Mutational trials on a minibinder against a DUF2383 domain-containing protein

The target is a DUF2383 domain-containing protein from Acidobacteriota.

Target sequence: MPDDTKEILQTLIETCRDGETGYLHAASVARDSELKSYFQQQSLERARFRAELTDAITRLGELDPRTSGSSAAVLHRAWFELKDDLGGGDHTLLESVEQGEDSAKHTYESALETKLPAVIDDLVRNQYASVKAAHDRVRKSRDEKAA

Starting binder sequence: SAEERRNARIDRLTGIARIAVIAAGAVTARLGADKKVVKPQLEFLLGIVEDLIELTKKIKKLAKNNPDGYAQVDDLEQTLKADAEIIKELIKAK

Co-folded model of the target and the binder:
Amino acid sequence: MPDDTKEILQTLIETCRDGETGYLHAASVARDSELKSYFQQQSLERARFRAELTDAITRLGELDPRTSGSSAAVLHRAWFELKDDLGGGDHTLLESVEQGEDSAKHTYESALETKLPAVIDDLVRNQYASVKAAHDRVRKSRDEKAA
Amino acid sequence: SAEERRNARIDRLTGIARIAVIAAGAVTARLGADKKVVKPQLEFLLGIVEDLIELTKKIKKLAKNNPDGYAQVDDLEQTLKADAEIIKELIKAK
């Protein structure tokens, strides 16, 4: 049903907006300059994914998709800010980012278990590949900081 | 003074924690009403809420000589614990 496709796209739009703001905040607190640059790039990539999904849902006739700020974005910002003050350096930051990327990865996987129109399915699969790659790279970076 | 800086830090952290608790409650309610929510979303939220509980305990430790700050953060901790129980039941139903 088209309604299922619209709901899945809206869930992914929220996921990407959370990733966009989460990576932006992670970049602001990261100590390692290479990690900071990577997080900035990932924030921009998630913003691009959100725009692509917004375009897709608009083409399905959704005139006012749920793309505005959410309580999840506020929660993630406050959570990272507390961890920066009370937790510690880049290893702890990478643990939090990895947790968020793991959730995003599985949300994309759940969306792909649904029968989506071919154009939408191709878009989501391409974004998923990037989300999975980011998840794997963040996990690797976390493990390297543990040493 | 060091005491003034410590109390200012406690006030700032308590304010951020209050924002986090309000937002966590809102996300919990939204996901709880969403029949299409998937288990990984709930598990991620639970992880954040449980981490926030540990962070509020750290703030309480800093505030042991600040009874008003301690009491405020203790209330926030209890709210988070209630949210965690709600999220666990939502996961169990999936």
């Amino acid at each position: 049903m088209p309604d299922d496709t619209k709901e899945i796209l809206q869930t992914l739009i929220e996921t990407c907006r959370d990733g966009e703001t989460g990576y932006l905040h992670a970049a602001s607190v990261a100590r390692d300059s290479e990690l900071k640059s990577y997080f900035q790039q990932q924030s921009l990539e998630r913003a691009r994914f959100r725009a692509e999904l917004t375009d897709a849902i608009t083409r399905l006739g959704e005139l006012d998709p749920r793309t505005s700020g959410s309580s999840a974005a506020v929660l993630h910002r406050a959570w990272f800010e507390l961890k920066d003050d009370l937790g510690g350096g880049d290893h702890t930051l990478l643990e939090s980012v990895e947790q968020g990327e793991d959730s995003a990865k599985h949300t994309y996987e759940s969306a792909l278990e649904t029968k989506l129109p071919a154009v939408i399915d191709d878009l989501v699969r391409n974004q998923y590949a990037s989300v999975k790659a980011a998840h794997d790279r963040v996990r690797k970076s976390r493990d390297e900081k543990a040493a | 003074s060091a005491e003034e800086r410590r109390n200012a830090r406690i006030d700032r952290l308590t304010g951020i924690a209050r924002i986090a608790v309000i937002a966590a409650g809102a996300v919990t309610a939204r996901l709880g009403a969403d029949k299409k929510v998937v288990k990984p979303q709930l598990e991620f939220l639970l992880g954040i809420v449980e981490d926030l509980i540990e962070l509020t305990k750290k703030i309480k430790k800093l505030a042991k000589n600040n009874p008003d700050g301690y009491a405020q953060v203790d209330d926030l901790e209890q709210t988070l614990k209630a949210d965690a129980e709600i999220i666990k039941e939502l996961i169990k139903a999936k």

All structures and binding effects described here are computed predictions, not measurements.

Trial 1. The starting design, the current lead at the outset, receives A24W/F44S. In the binder, A24 on helix 1 touches target L75, while F44 on helix 2 lies against target W79, Q99, G100 and S103. The variant is expected to be a far weaker binder and is dropped. The model cannot place it reliably on the target. Crowding at position 24 or loss of the aromatic ring at 44 could be responsible.

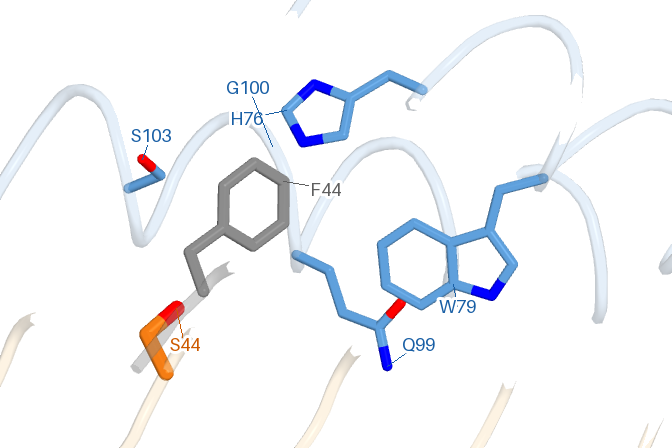
F44S is shown with target H76, W79, Q99, G100 and S103, with the old side chain gray, the new one orange and target residues blue. These views use one predicted model apiece and draw its polar contacts as dashes; the text counts only contacts that most of the models share.

Trial 2. L55S replaces a helix 2 leucine that rests on target K83 and L86. The variant performs about as well as the current lead in silico and is not adopted. Serine only grazes target L82 and L86, so the leucine's hydrophobic contact appears dispensable.

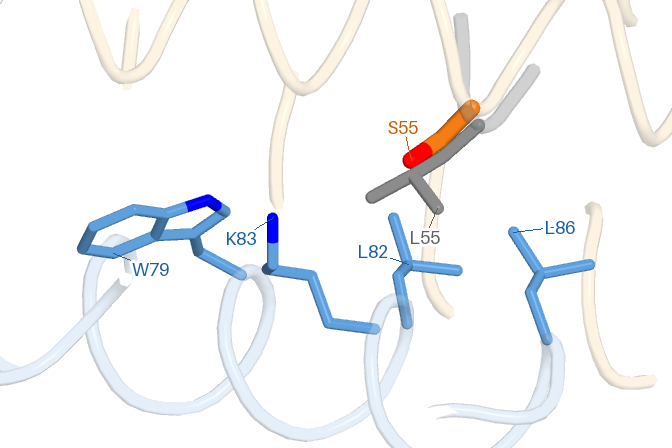
L55S is shown with target W79, L82, K83 and L86.

Trial 3. L13A shortens a helix 1 side chain that contacts target D85 and L86. By the model, binding is about as likely as before, and the current lead stands. Alanine brushes target L82, D85 and L86. Binder R9 loses its salt bridge to target D85 and binder K58 leaves target L86, but binder I16 and I19 gain packing against target D85 and A78, respectively, which may compensate.

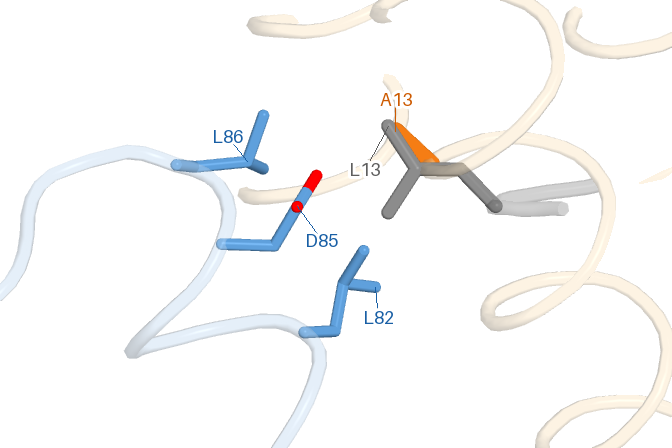
L13A is shown with target L82, D85 and L86.

Trial 4. I19A/A23Y alters helix 1, where I19 skims target V74 and A78, and A23 sits against target V74 and L75. Expected binding is essentially unchanged, and neither mutation is kept. Binder A19 has no stable contact, while Y23 covers target S71, V74 and L75. Position 23 seems to have room for a ring, although opposing effects of the two mutations could cancel.

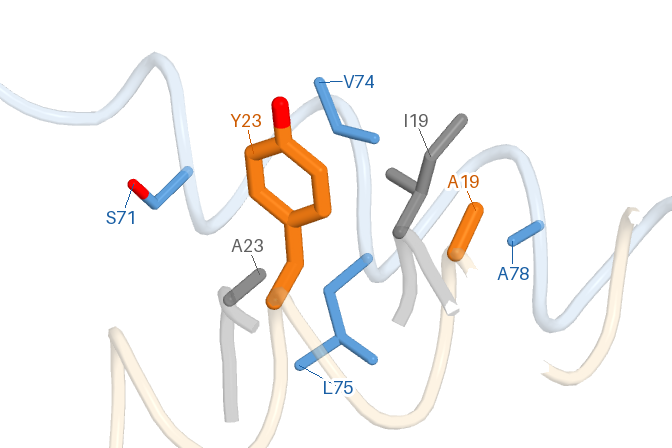
I19A/A23Y is shown with target S71, V74, L75 and A78.

Trial 5. A20V enlarges a helix 1 alanine in light contact with target L75 and A78. It underperforms the current lead in silico and is discarded. No dependable binding pose emerges, so new contacts cannot be assigned. The branched valine may fit poorly where the helix approaches the target.

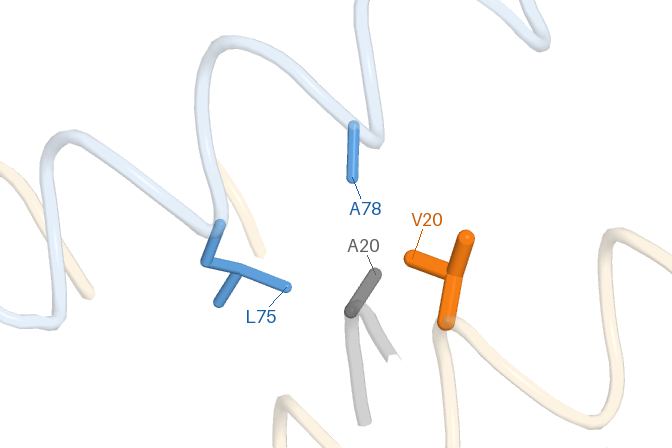
A20V is shown with target L75 and A78.

Trial 6. A17V/K36G/F44W spans both helices and the loop between them. Binder A17 grazes target L82, loop residue K36 forms a salt bridge with target D4 and touches target E7, and F44 occupies the patch around target W79. The variant is about as likely to bind as the current lead, by the model, and is not retained. Binder V17 and L13 now press on target L82, G36 has no lasting contact, and W44 lies against target H76 instead. A different aromatic ring at 44 thus seems tolerable, at least in this combination.

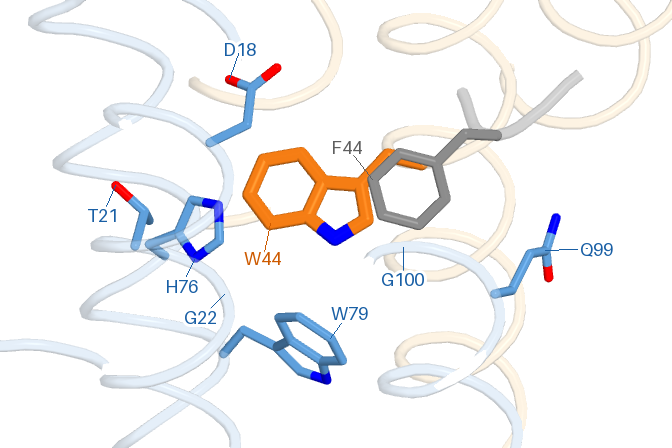
F44W is shown with nearby target residues, including H76, W79, Q99 and G100.

Trial 7. V27E/V38M changes a helix 1 valine that touches target S71 and A72, and a loop valine with no consistent partner. This design is expected to be a stronger binder and becomes the current lead. Binder E27 hydrogen-bonds to target S71 and the backbone of target A72, and also reaches target L75. Binder M38 settles on target I8 and T11, and binder P40 adds a contact with target T107. The hydrogen bonds and the longer hydrophobic side chain may both help, but their contributions cannot be separated.

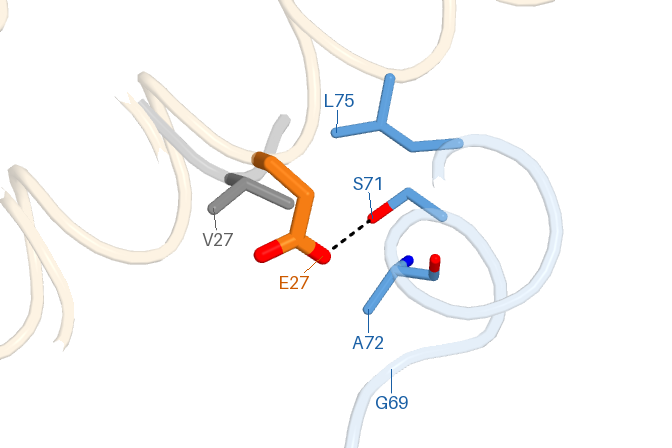
V27E is shown with target G69, S71, A72 and L75.

Trial 8. R9W/E27I/F44E replaces three contacting residues. On helix 1, R9 hydrogen-bonds to the backbone of target D85 and E27 to target S71 and A72, while F44 covers its patch beside target W79. The model finds the variant far less likely to bind, and it is rejected. Its placement on the target is uncertain. Removing hydrogen bonds while putting a charge in an aromatic residue's site is plausibly costly, though no single mutation can be blamed.

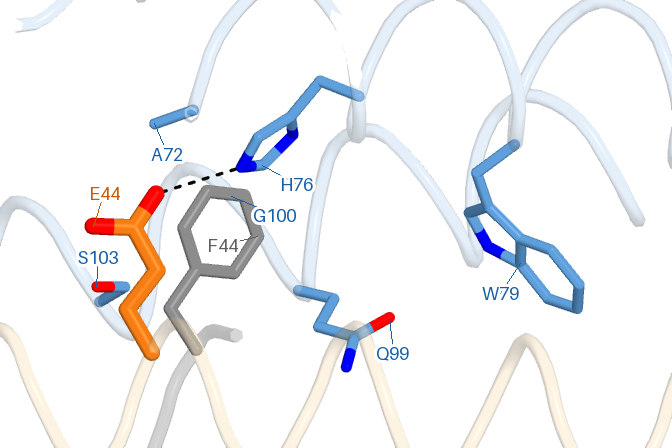
F44E is shown with target A72, H76, W79, Q99, G100 and S103.

Trial 9. D34N neutralizes a loop aspartate that has no stable target contact. It outperforms the current lead in silico and is carried forward. Asparagine makes only a glancing contact with target E7, which explains little. Removing a negative charge near that glutamate may ease repulsion.

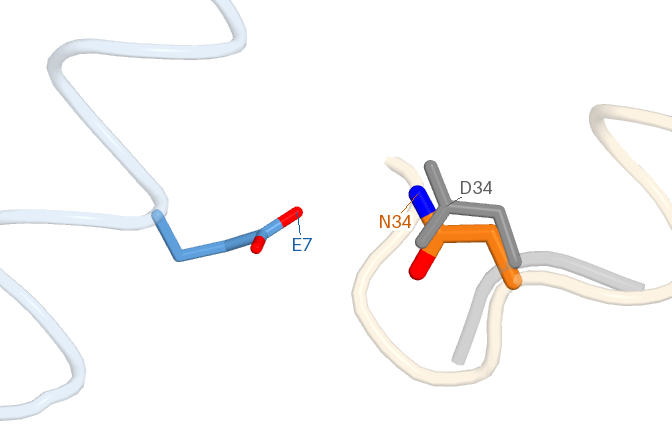
D34N is shown with target E7.

Trial 10. L13P/I16E/K58E alters one end of the interface. Binder L13 touches target D85 and L86, binder I16 touches target A78 and L82, and K58 on helix 2 touches target L86. A much weaker binder is expected, so the current lead stays. The new P13 retains target L86 and E58 only skims it, while E16 lies near the like charges of target E81 and D85. Despite some new contacts elsewhere, binder R9 loses its bonds to target D85. Charge repulsion and proline's disruption of helix 1 are both plausible causes.

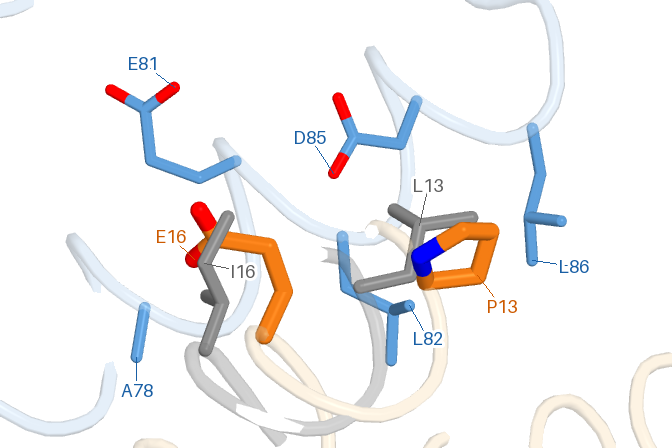
L13P/I16E is shown with target A78, E81, L82, D85 and L86.

Trial 11. R30N replaces the helix 1 arginine that forms a salt bridge with target E14. The variant underperforms in silico by a wide margin and is dropped. Asparagine hydrogen-bonds to target S71 instead, and binder E27 loses its bond to the backbone of target A72. A short, neutral side chain apparently cannot substitute for the charge pair.

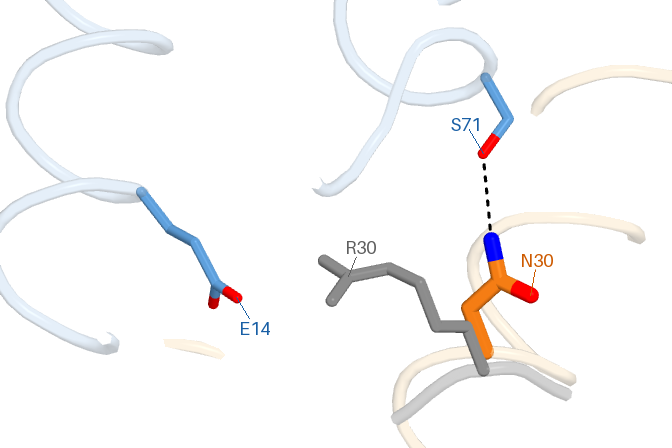
R30N is shown with target E14 and S71.

Trial 12. N34S changes the loop asparagine that brushes target E7. By the model, the variant is less likely to bind, and N34 stays. Serine has no persistent contact, and binder Q41 loses its packing against target T11. Since serine is also neutral, charge removal alone seems insufficient to explain the preference for asparagine, whose longer amide side chain may matter.

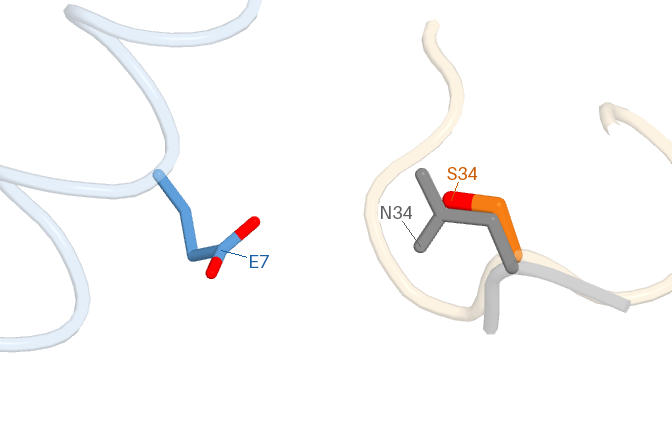
N34S is shown with target E7.

Trial 13. K36N/L62R replaces the loop lysine that pairs with target D4 and touches target E7, along with a helix 2 leucine that grazes target L86. The variant roughly matches the current lead in silico and is not adopted. Binder N36 keeps only the target E7 contact, R62 leans on target L86, and Q41 again loses target T11. As in trial 6, the salt bridge to target D4 appears nonessential.

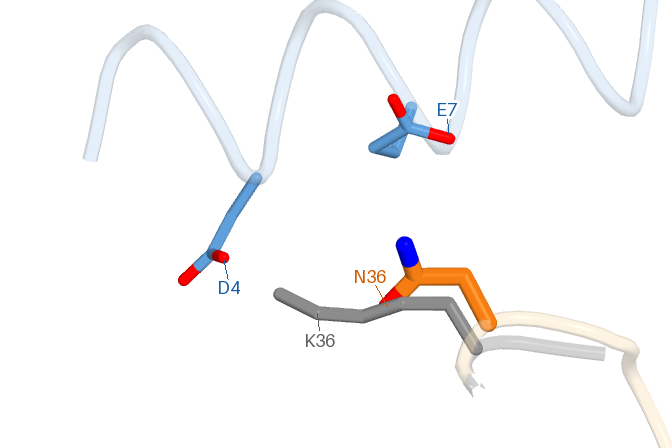
K36N is shown with target D4 and E7.

Trial 14. P40Y/K58V alters helix 2. Binder P40 rests on target H106 and T107, with its backbone hydrogen-bonded to target S103, and K58 contacts target L86. The result is far less likely to bind, by the model, and is discarded. Binder Y40 keeps the backbone bond and the target T107 contact but trades target H106 for T11 and T15, while V58 still meets target L86. Although contacts form elsewhere, binder F44 loses target W79 and Q99, and binder K36 loses its salt bridge. The bulky tyrosine may displace its neighbors, but its effect is not isolated.

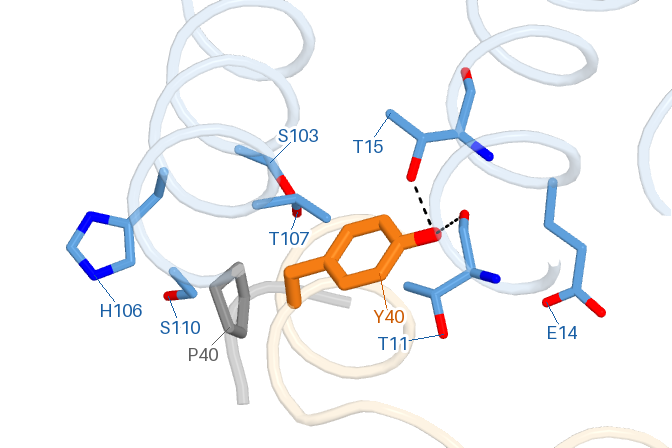
P40Y is shown with nearby target residues, including T11, T15, S103, H106 and T107.

Trial 15. K36Y puts an aromatic ring in place of the loop lysine that engages target D4 and E7. The design is expected to be a stronger binder and takes over as the current lead. Tyrosine gives up the salt bridge and stays against target E7. Its broad ring may cover that side chain better than lysine or asparagine does, though no new partner accounts for the gain.

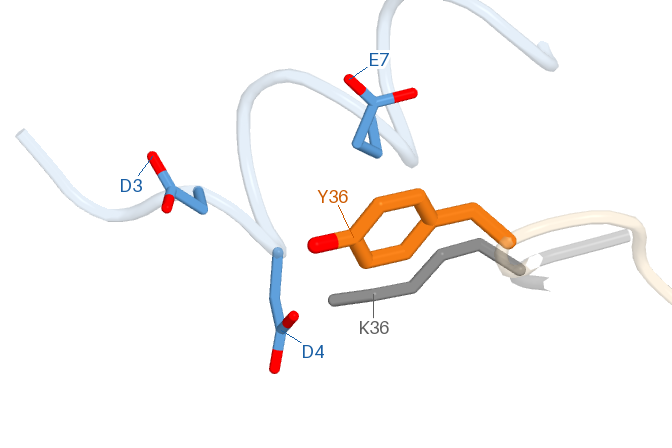
K36Y is shown with target D3, D4 and E7.

Trial 16. A20V is applied to the updated current lead, where A20 still lightly touches target L75 and A78. It underperforms heavily in silico and is rejected. Valine now sits firmly against both target residues, so the contacts alone do not explain the loss. Together with trial 5, the result suggests a gap too tight for a branched side chain.

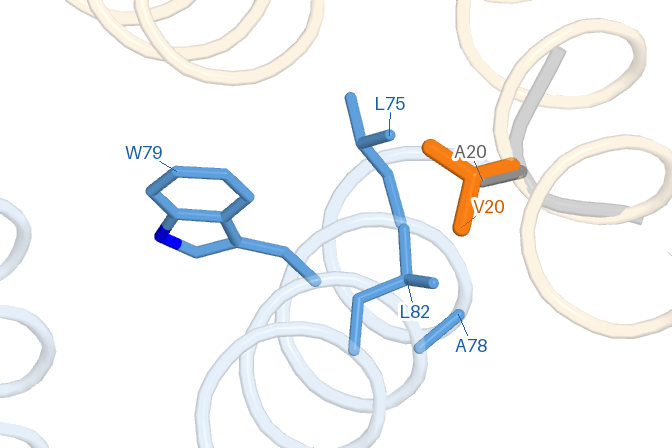
A20V is shown with target L75, A78, W79 and L82.

Trial 17. A20W places tryptophan at the same binder position beside target L75 and A78. The variant is expected to be a weaker binder, and alanine remains. Tryptophan contacts target L75, A78, W79 and L82, but the binder shifts, gaining some contacts while its R9 and R12 lose their bonds to target D85. Both substitutions at 20 are consistent with limited space, although the penalty does not simply grow with size.

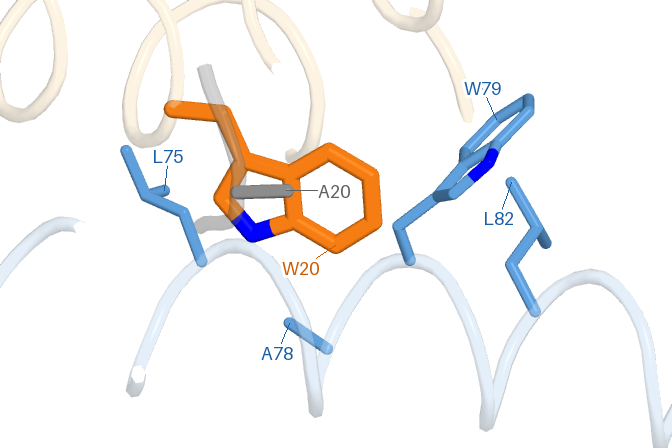
A20W is shown with target L75, A78, W79 and L82.

Trial 18. I19R/L31F/L55S changes both helices. Binder I19 skims target V74 and A78, L31 on helix 1 has no regular partner, and L55 rests on target K83 and L86. The combination outperforms the current lead in silico and replaces it. Binder R19 lightly touches target V74 and E81, F31 brushes target E14, and S55 lies against target L82. Binder A23 and E27 gain packing with target S71, as does binder D51 with target K83, while E27 loses its bond to the target A72 backbone. Arginine may suit the nearby acidic surface. L55S alone made little difference in trial 2, but no mutation is isolated in this background.

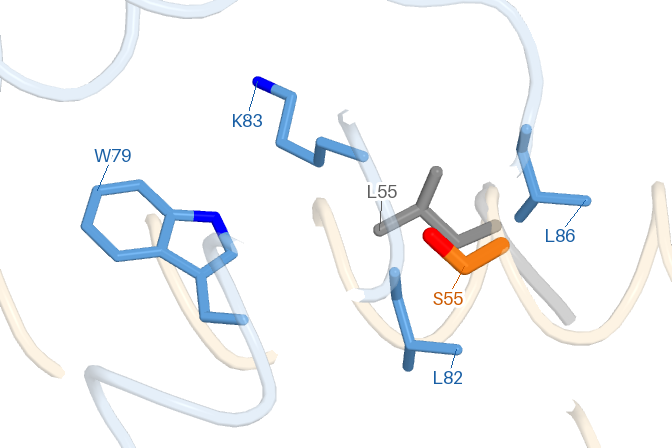
L55S is shown with target W79, L82, K83 and L86.

The best design overall comes from trial 18 and carries I19R/V27E/L31F/D34N/K36Y/V38M/L55S. It is expected to be a far stronger binder than the starting design, and its interface is modelled with confidence.

Final binder sequence: SAEERRNARIDRLTGIARRAVIAAGAETARFGANKYVMKPQLEFLLGIVEDLIESTKKIKKLAKNNPDGYAQVDDLEQTLKADAEIIKELIKAK

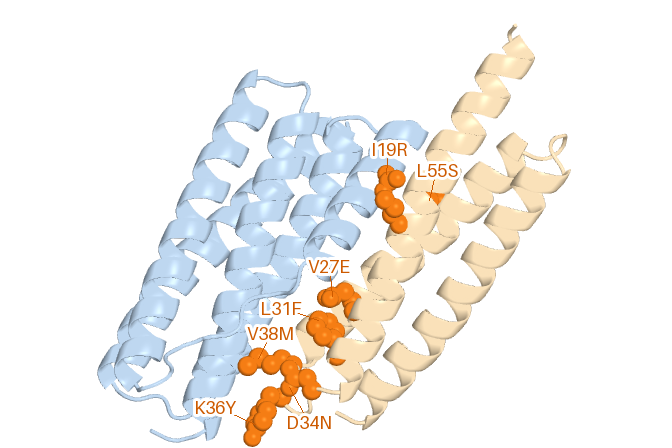
The final complex is shown with the target pale blue, the binder pale orange and the side chains that differ from the start as orange spheres.

The predictions favor a binder that lays hydrophobic side chains along target V74, L75, A78, W79, L82 and L86. Binder L13, I16, A23, A24, I48, L52 and I59 supply this surface, together with an aromatic residue at 44 beside target W79, Q99, G100 and S103. Binder position 20 does best as alanine, whereas 13 and 55 tolerate smaller residues than leucine.

Around this core, the model favors complementary polar groups. The clearest case is binder R30 paired with target E14. In the final complex, binder R9 and R12 also engage target D85, and binder D51 bonds to target W79 and K83, although R12 and D51 are never varied. Glutamate at binder position 27, bonded to target S71, is favored jointly with methionine at 38 against target I8 and T11. Near target E7, the binder loop does best with asparagine at 34 and tyrosine at 36.

The predictions argue against enlarging binder position 20 or giving up the arginine at 30. With less certainty, because these mutations come in combinations, they also disfavor proline at 13, a negative charge at 16 facing target E81 and D85, bulky rings at 24 or 40, and a small or charged residue at 44.